Interviewer: An arginine on the bacterial ribonuclease VapC is touched by both the first helix and the tail of a 75-residue minibinder.

The target, VapC: MNYLLDTNACIALINGKPISVRHRFQKAIEAGAQVNASTVAVFELWYGVEKSEQKEANTNRLQTFLAGPITLISFEEEDAKTAGAIRAVLEKAGRPIGAYDLLLAGQAVRHNVTLVTANSKEFSRVKRLVWEDWAKS

The starting binder: SKESQFDKLDKQNEEALKTFKKQLPIKKKLRKIFRKAGYSKEEANILVSEIFGGAGDPDGEKRDEEILNNGVIVR

Computed backbone of the complex, before any changes:
Amino acid sequence: MNYLLDTNACIALINGKPISVRHRFQKAIEAGAQVNASTVAVFELWYGVEKSEQKEANTNRLQTFLAGPITLISFEEEDAKTAGAIRAVLEKAGRPIGAYDLLLAGQAVRHNVTLVTANSKEFSRVKRLVWEDWAKS
Amino acid sequence: SKESQFDKLDKQNEEALKTFKKQLPIKKKLRKIFRKAGYSKEEANILVSEIFGGAGDPDGEKRDEEILNNGVIVR
């Protein structure tokens, strides 16, 4: 089983809160799973660092995380195609999700991986998406 | 070093949180001073954010609360 981390899951791993996210991450790595992070999430993390009051400290923490046992995946044309299809369906149903969440949903569906997210209310709207909440032990 | 990624992050987190906790009482006092001087809530947040090296966050009080609850790195 391979995974894609949403931005908040990355933050939880960096901060160590909630600790269940780190426990589930370690279990996945020990089981030989590939745990991916999107360049879309990495963009959001760098934006947070650049806005922060402790830029140098937060740069170091983000770089420490990115150097760990995650696989970075770029947002590509086939991801955009999948995200576009998902968006059209959700808008027709009058149930849109956030723009960046949509891009991650597209990548997770296109790559056939499980999205790691605590945001079940939004992601449950995406029919083809498999997701897990690592914040719930 | 033989440290795991999470051990390194925890040390970095402790240092960053220590700095944040030292600054937080000062930030609260400065926001109050700016509000009494006639600045809006958002303006006071922006000014304090900039004083402490940030980009001028109009929601700085909310961000400080998130840092206390979830840790120093935030969106």
């Amino acid at each position: 089983m391979n995974y894609l981390l949403d931005t908040n899951a990355c933050i939880a791993l960096i901060n160590g809160k909630p600790i269940s996210v780190r426990h589930r991450f370690q279990k996945a790595i020990e089981a030989g799973a590939q745990v991916n992070a999107s360049t879309v999430a990495v963009f959001e993390l760098w934006y947070g660092v650049e806005k922060s009051e402790q830029k140098e400290a937060n740069t170091n923490r983000l770089q420490t995380f990115l150097a760990g046992p995650i696989t970075l995946i770029s947002f590509e044309e086939e991801d955009a195609k999948t995200a576009g299809a998902i968006r059209a369906v959700l808008e027709k149903a009058g149930r849109p999700i956030g723009a960046y969440d949509l891009l991650l949903a597209g990548q997770a569906v296109r790559h056939n991986v499980t999205l790691v997210t605590a945001n079940s209310k939004e992601f449950s709207r995406v029919k083809r998406l498999v997701w897990e909440d690592w914040a719930k032990s | 070093s033989k440290e795991s990624q999470f051990d390194k992050l925890d040390k970095q987190n402790e240092e960053a949180l220590k700095t944040f906790k030292k600054q937080l009482p000062i930030k609260k006092k400065l926001r109050k001073i700016f509000r009494k001087a006639g600045y809006s809530k958002e303006e006071a947040n922006i000014l304090v954010s900039e004083i402490f090296g940030g980009a001028g966050d109009p929601d700085g009080e909310k961000r400080d609360e998130e840092i206390l609850n979830n840790g120093v790195i935030v969106r």

How do they fit together?

Designer: Every structure and outcome here is computed, with no experimental check. That arginine is the target's Arg61. The binder's first helix runs from target Phe25 past Arg61 to Gln54, its second helix touches Glu53, and its tail loop lies against Ile11 and Ile14. Each trial is compared with the baseline, the best design so far.

Interviewer: The first trial is F6V, in the first helix. What happens?

Designer: Binder Phe6 rests on target Leu13, Arg22 and Phe25. Predicted affinity is about the same with valine, so the baseline stays. Val6 only grazes Arg22, which suggests that the ring's contacts contribute little.

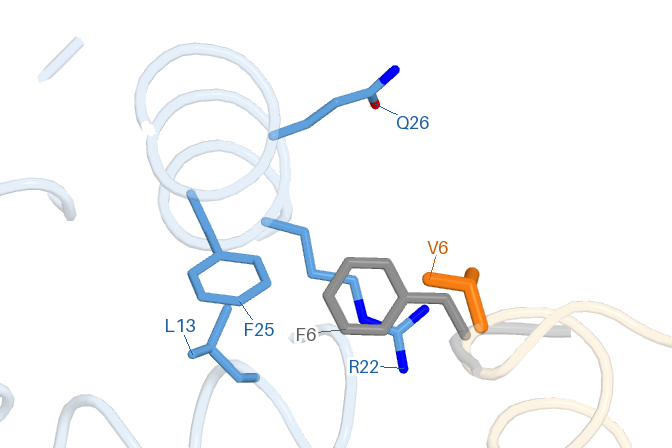
F6V, with the old side chain in gray, the new in orange, and target Leu13, Arg22, Phe25 and Gln26 in blue. Dashes in these pictures mark polar contacts in a single prediction; the description keeps to bonds found in a majority of the models.

Interviewer: And T19Y, further along that helix?

Designer: Binder Thr19 leans on target Gln54. The edit is level by the score and is dropped. Tyrosine meets the same glutamine, so its extra bulk finds no new partner.

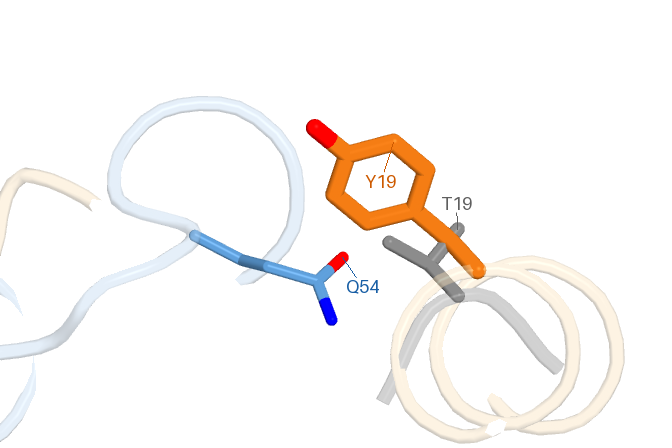
T19Y beside target Gln54.

Interviewer: What does R75K do at the tip of the tail?

Designer: Binder Arg75 touches target Thr7 and Ile11 and forms a salt bridge with Glu44. Predicted binding holds steady, and arginine stays. Lysine keeps those contacts and adds a backbone hydrogen bond to target Lys51. Either long, positive side chain seems adequate.

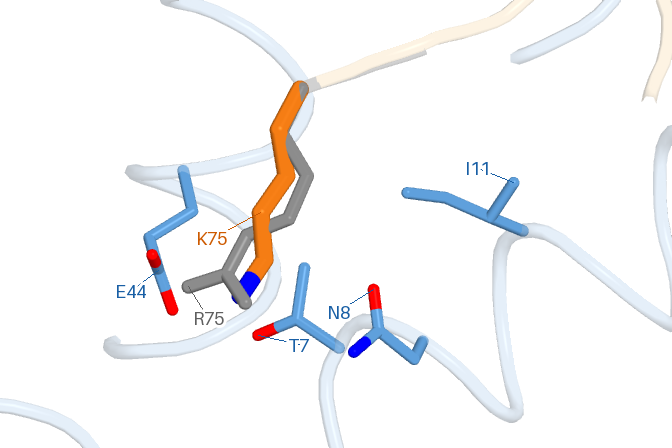
R75K with target Thr7, Asn8, Ile11 and Glu44.

Interviewer: How about Q12S and F52R together?

Designer: Binder Gln12, in the first helix, lies against target Arg61 and hydrogen-bonds to Thr64, while Phe52, in the second, touches target Glu53. The pair leaves predicted affinity essentially unchanged and is not kept. Ser12 hydrogen-bonds to Arg61, and Arg52 touches Glu53 without a salt bridge. Elsewhere, binder Arg75 gains a salt bridge to target Asp101, but bonds to the target backbone at Asn15 and Lys51 disappear. Gains and losses may cancel.

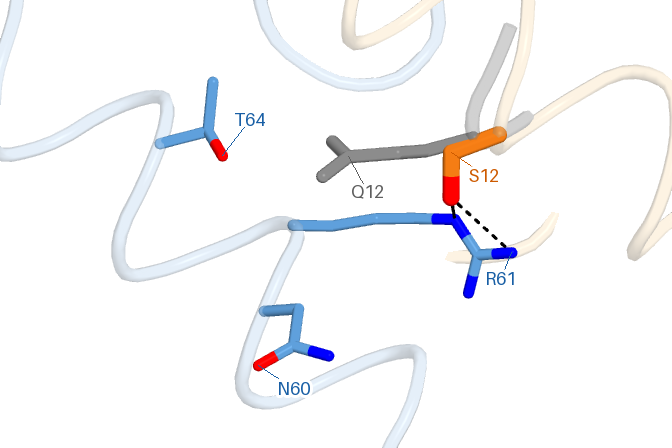
Q12S with target Asn60, Arg61 and Thr64.

Interviewer: What comes of I73S, in the tail?

Designer: Binder Ile73 sits among target Ile11, Ile14, Asn58 and Arg61, its backbone hydrogen-bonded to Asn15. Serine is comparable by the score, so the baseline stands. It only brushes the site, but binder Val74 now meets target Ile14, perhaps compensating.

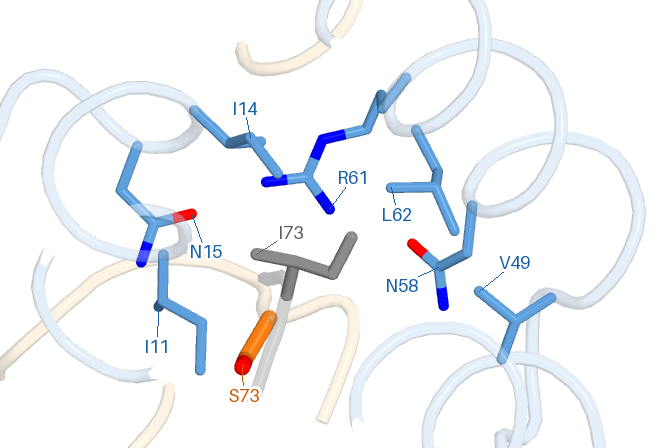
I73S among target Ile11, Ile14, Asn58 and Arg61.

Interviewer: And I73F at the same position?

Designer: It replaces the same isoleucine, with the same neighbors. This edit is predicted to improve binding and enters the baseline. Phe73 retains Ile11, Ile14, Asn58 and the backbone bond, and also reaches target Leu45, Val49 and Leu62. The ring probably fills a hydrophobic pocket that isoleucine only partly occupies, shielding more nonpolar surface from water.

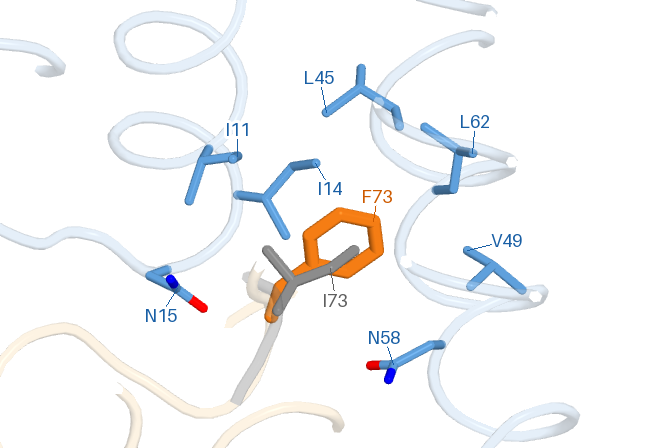
I73F among target Ile11, Ile14, Leu45, Val49 and Leu62.

Interviewer: Back in the first helix, what about L9F?

Designer: Binder Leu9 contacts target Ile14, Arg61 and Thr64. Predicted affinity hardly moves, and leucine remains. The ring adds target Phe65, but binder Gln5, Lys8 and Gln12 each give up a contact, so it may gain at its neighbors' expense.

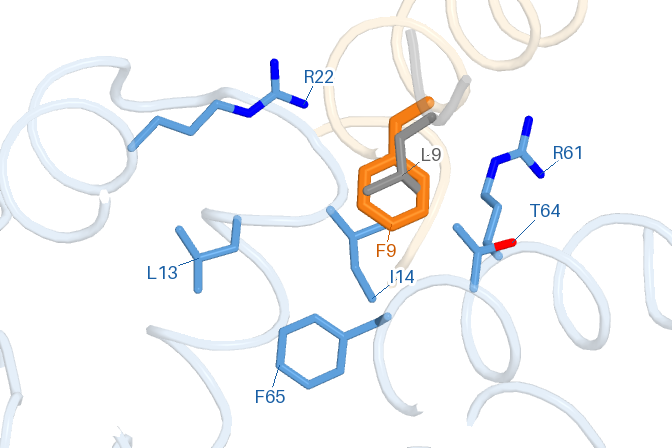
L9F with target Ile14, Arg61, Thr64 and Phe65.

Interviewer: How does F52L fare in combination with F73M?

Designer: Binder Phe52 touches target Glu53, and Phe73 occupies the pocket. The combination ties by the score and is set aside. Leu52 still meets Glu53, while Met73 keeps target Ile11, Ile14 and Val49, loses Leu45 and Leu62, and touches Arg61. A long, flexible hydrophobic chain may substitute for the ring, though methionine is not tried alone.

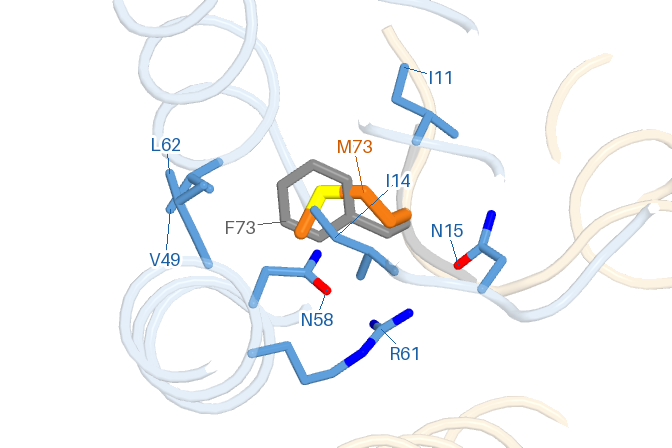
F73M among target Ile11, Ile14, Val49, Arg61 and Leu62.

Interviewer: What about N70D, in the third helix?

Designer: Binder Asn70 hydrogen-bonds to target Asn15 through its backbone. Predicted binding is much the same, so asparagine stays. Aspartate keeps that bond, which needs no particular side chain.

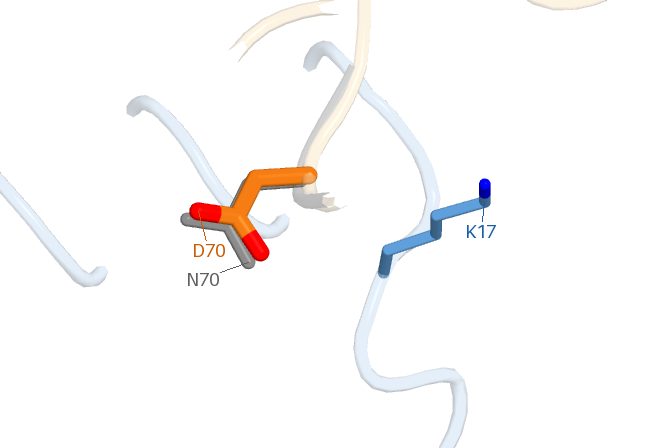
N70D near target Lys17.

Interviewer: K2Q and Q5W both sit at the start of the first helix. What follows?

Designer: Binder Lys2 has no stable contact, and Gln5 hydrogen-bonds to the backbone of target Thr64 and Phe65. Predicted affinity increases, and both edits join the baseline. Gln2 now touches target Gln26. Trp5 preserves the hydrogen bonding while spreading over target Phe25, Thr64, Phe65, Gly68, Pro69 and Ile70. An indole offers both a hydrogen bond donor and a broad nonpolar face, which plausibly suits this patch, but neither edit can be credited separately.

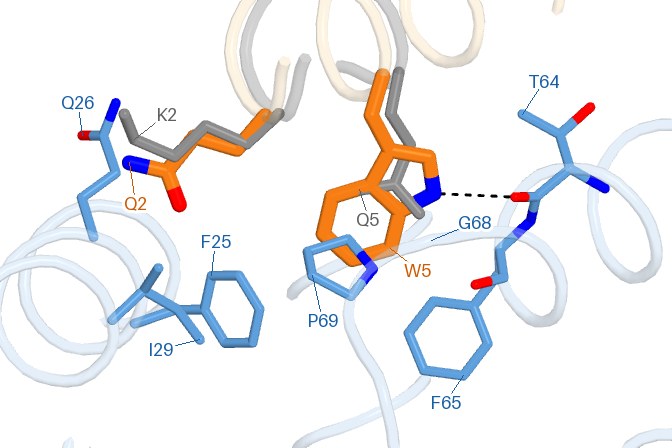
Q5W and K2Q with target Phe25, Gln26, Thr64, Phe65 and Pro69.

Interviewer: What does adding a hydroxyl with F73Y do?

Designer: Binder Phe73 is surrounded by target Ile11, Ile14, Leu45, Val49, Asn58, Arg61 and Leu62. Tyrosine is equivalent by the score and is not adopted. It hydrogen-bonds to the Leu45 backbone but loses Leu62. The new bond may only repay the cost of stripping water from the hydroxyl.

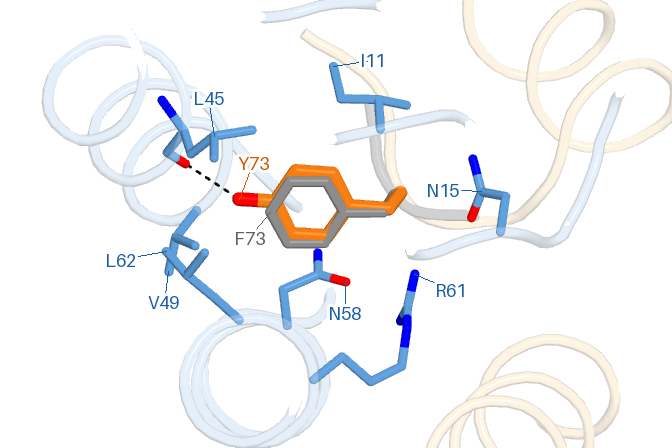
F73Y among target Ile11, Leu45, Val49 and Leu62.

Interviewer: And V72T, next door in the tail?

Designer: Binder Val72 lies against target Arg61 and hydrogen-bonds to it through the backbone. Threonine is superior by the score and is carried forward. Its side chain hydrogen-bonds to Arg61, and binder Ala16 also comes to touch that arginine, though Phe73 loses target Leu45. Threonine has nearly valine's shape, and its hydroxyl is probably a better partner than a methyl for the charged guanidinium group.

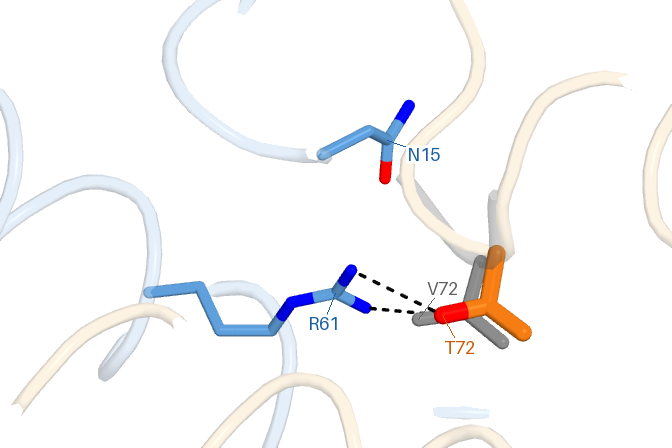
V72T with target Asn15 and Arg61.

Interviewer: One residue earlier, what happens with G71L?

Designer: Binder Gly71 only skims target Asn15 and Lys17. Leucine is predicted to impair binding, so glycine stays. Leu71 makes a backbone hydrogen bond to target Arg61, but binder Thr72 and Ala16 lose their hold on that arginine, and binder Asn13 loses its bond to Asn15. Glycine may allow a loop shape that leucine cannot easily adopt.

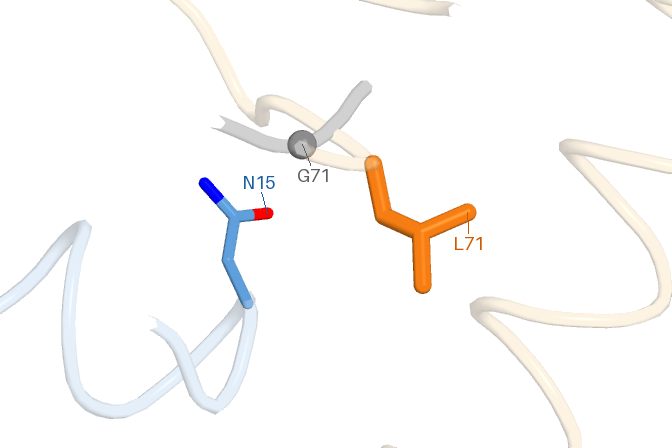
G71L beside target Asn15.

Interviewer: What is the result of Q12D with F73S?

Designer: Binder Gln12 contacts target Arg61 and Thr64, and Phe73 fills the pocket. Predicted affinity decreases sharply, and the baseline is retained. Asp12 keeps glutamine's contacts, whereas Ser73 loses the pocket and the bond to target Asn15, leaving only a backbone bond to Arg61. Several first-helix contacts also go. An emptied pocket is a plausible cause, but serine is tolerated in the starting design, and the new charge at position 12 may share the blame.

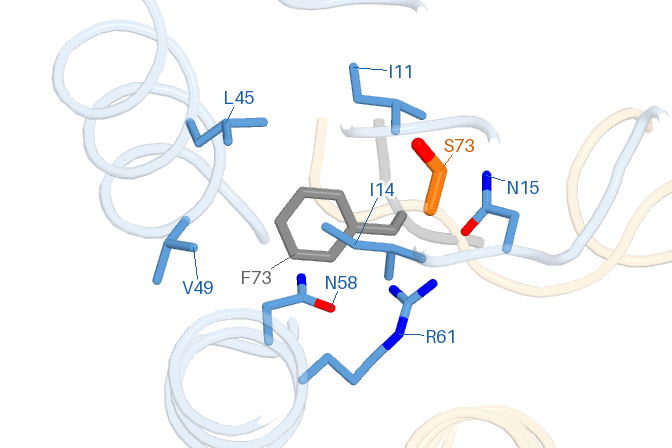
F73S among target Ile11, Ile14, Asn15, Val49 and Arg61.

Interviewer: How does Q2M compare?

Designer: Binder Gln2 rests against target Phe25 and Gln26. There is no clear change in predicted affinity, and glutamine remains. Methionine extends to target Ile29, but binder Phe6 loses some packing and Trp5 its hydrogen bond to target Phe65, possibly an even trade.

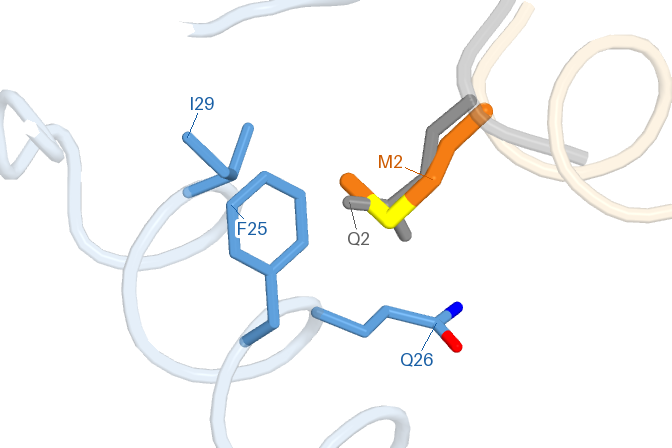
Q2M with target Phe25, Gln26 and Ile29.

Interviewer: And A16L, midway along the first helix?

Designer: Binder Ala16 touches target Arg61, and its backbone hydrogen-bonds to Gln54. Leucine is inferior by the score and is discarded. It adds packing against target Gln54 and Ala57, yet binder Gly53 loses its bond to target Lys55, and Phe73 exchanges target Asn58 for Leu45. The bulk may shift a close fit, though the contacts alone don't settle it.

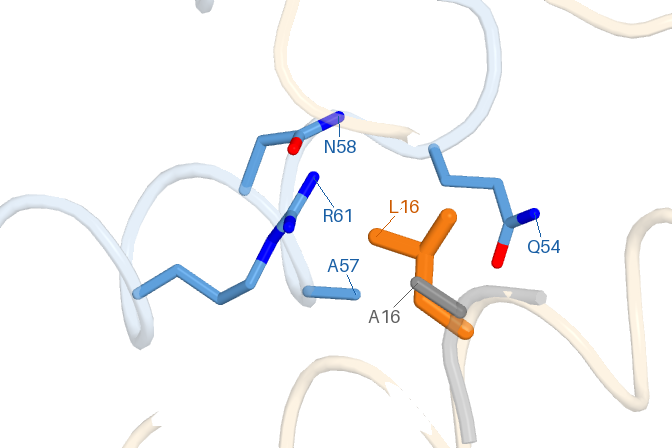
A16L with target Gln54, Ala57, Asn58 and Arg61.

Interviewer: What does F52H do?

Designer: Binder Phe52 still leans on target Glu53. Predicted binding is about equal, so the baseline holds. Histidine makes the same contact, as arginine and leucine do in the paired trials, suggesting an undemanding position.

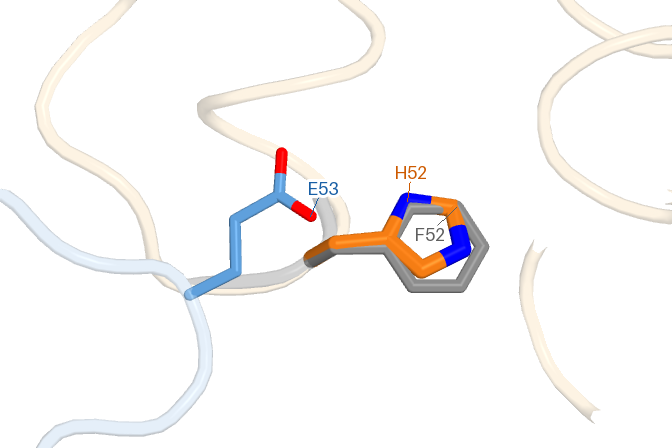
F52H beside target Glu53.

Interviewer: And N70T?

Designer: Binder Asn70 has its backbone bond to target Asn15. The edit is neutral by the score and is left out. Threonine preserves the bond just as aspartate does, again implying that the main chain does the work.

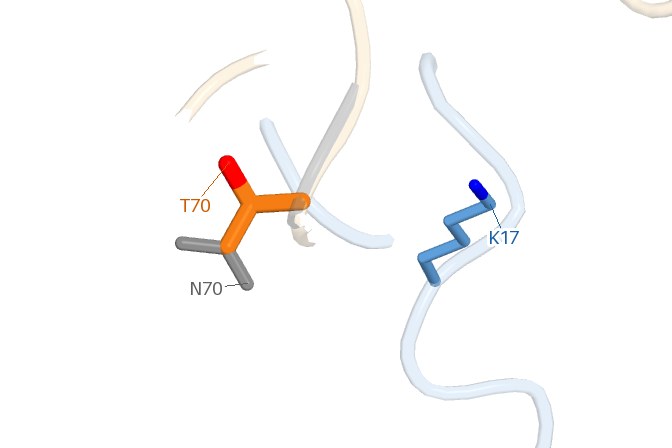
N70T near target Lys17.

Interviewer: Which design is best overall?

Designer: The one carrying K2Q, Q5W, V72T and I73F. It is far superior to the start by the score, and its interface is predicted with confidence.

Its sequence: SQESWFDKLDKQNEEALKTFKKQLPIKKKLRKIFRKAGYSKEEANILVSEIFGGAGDPDGEKRDEEILNNGTFVR

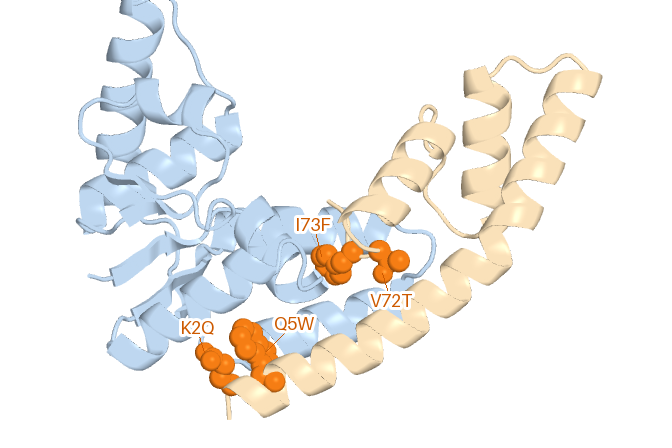
The final complex, with the target in pale blue, the binder in pale orange, and side chains that differ from the start as orange spheres.

Interviewer: So what does this target want from a binder?

Designer: The predictions favor a large hydrophobic side chain at binder position 73, reaching past target Ile11 and Ile14 toward Val49 and Leu62. Phenylalanine serves, with tyrosine and possibly methionine as equals. They also favor Trp5 together with Gln2, covering the patch around target Phe25 and Phe65, and a small hydrogen-bonding residue, threonine, at 72 facing target Arg61.

Around these, the modelled interface keeps polar links from binder Asp10 to target Arg22, from binder Asn13 to target Arg61 and the backbone of Ile14 and Asn15, and from a positive residue at 75 to target Glu44, although positions 10 and 13 are never varied. Binder positions 6, 9, 19, 52 and 70 accept the substitutions tried without gain.

The predictions disfavor bulk in place of binder Gly71 or Ala16, and above all serine at 73 combined with aspartate at 12. They favor added size where there is nonpolar target surface to cover, and small residues where the helix and tail close around Arg61.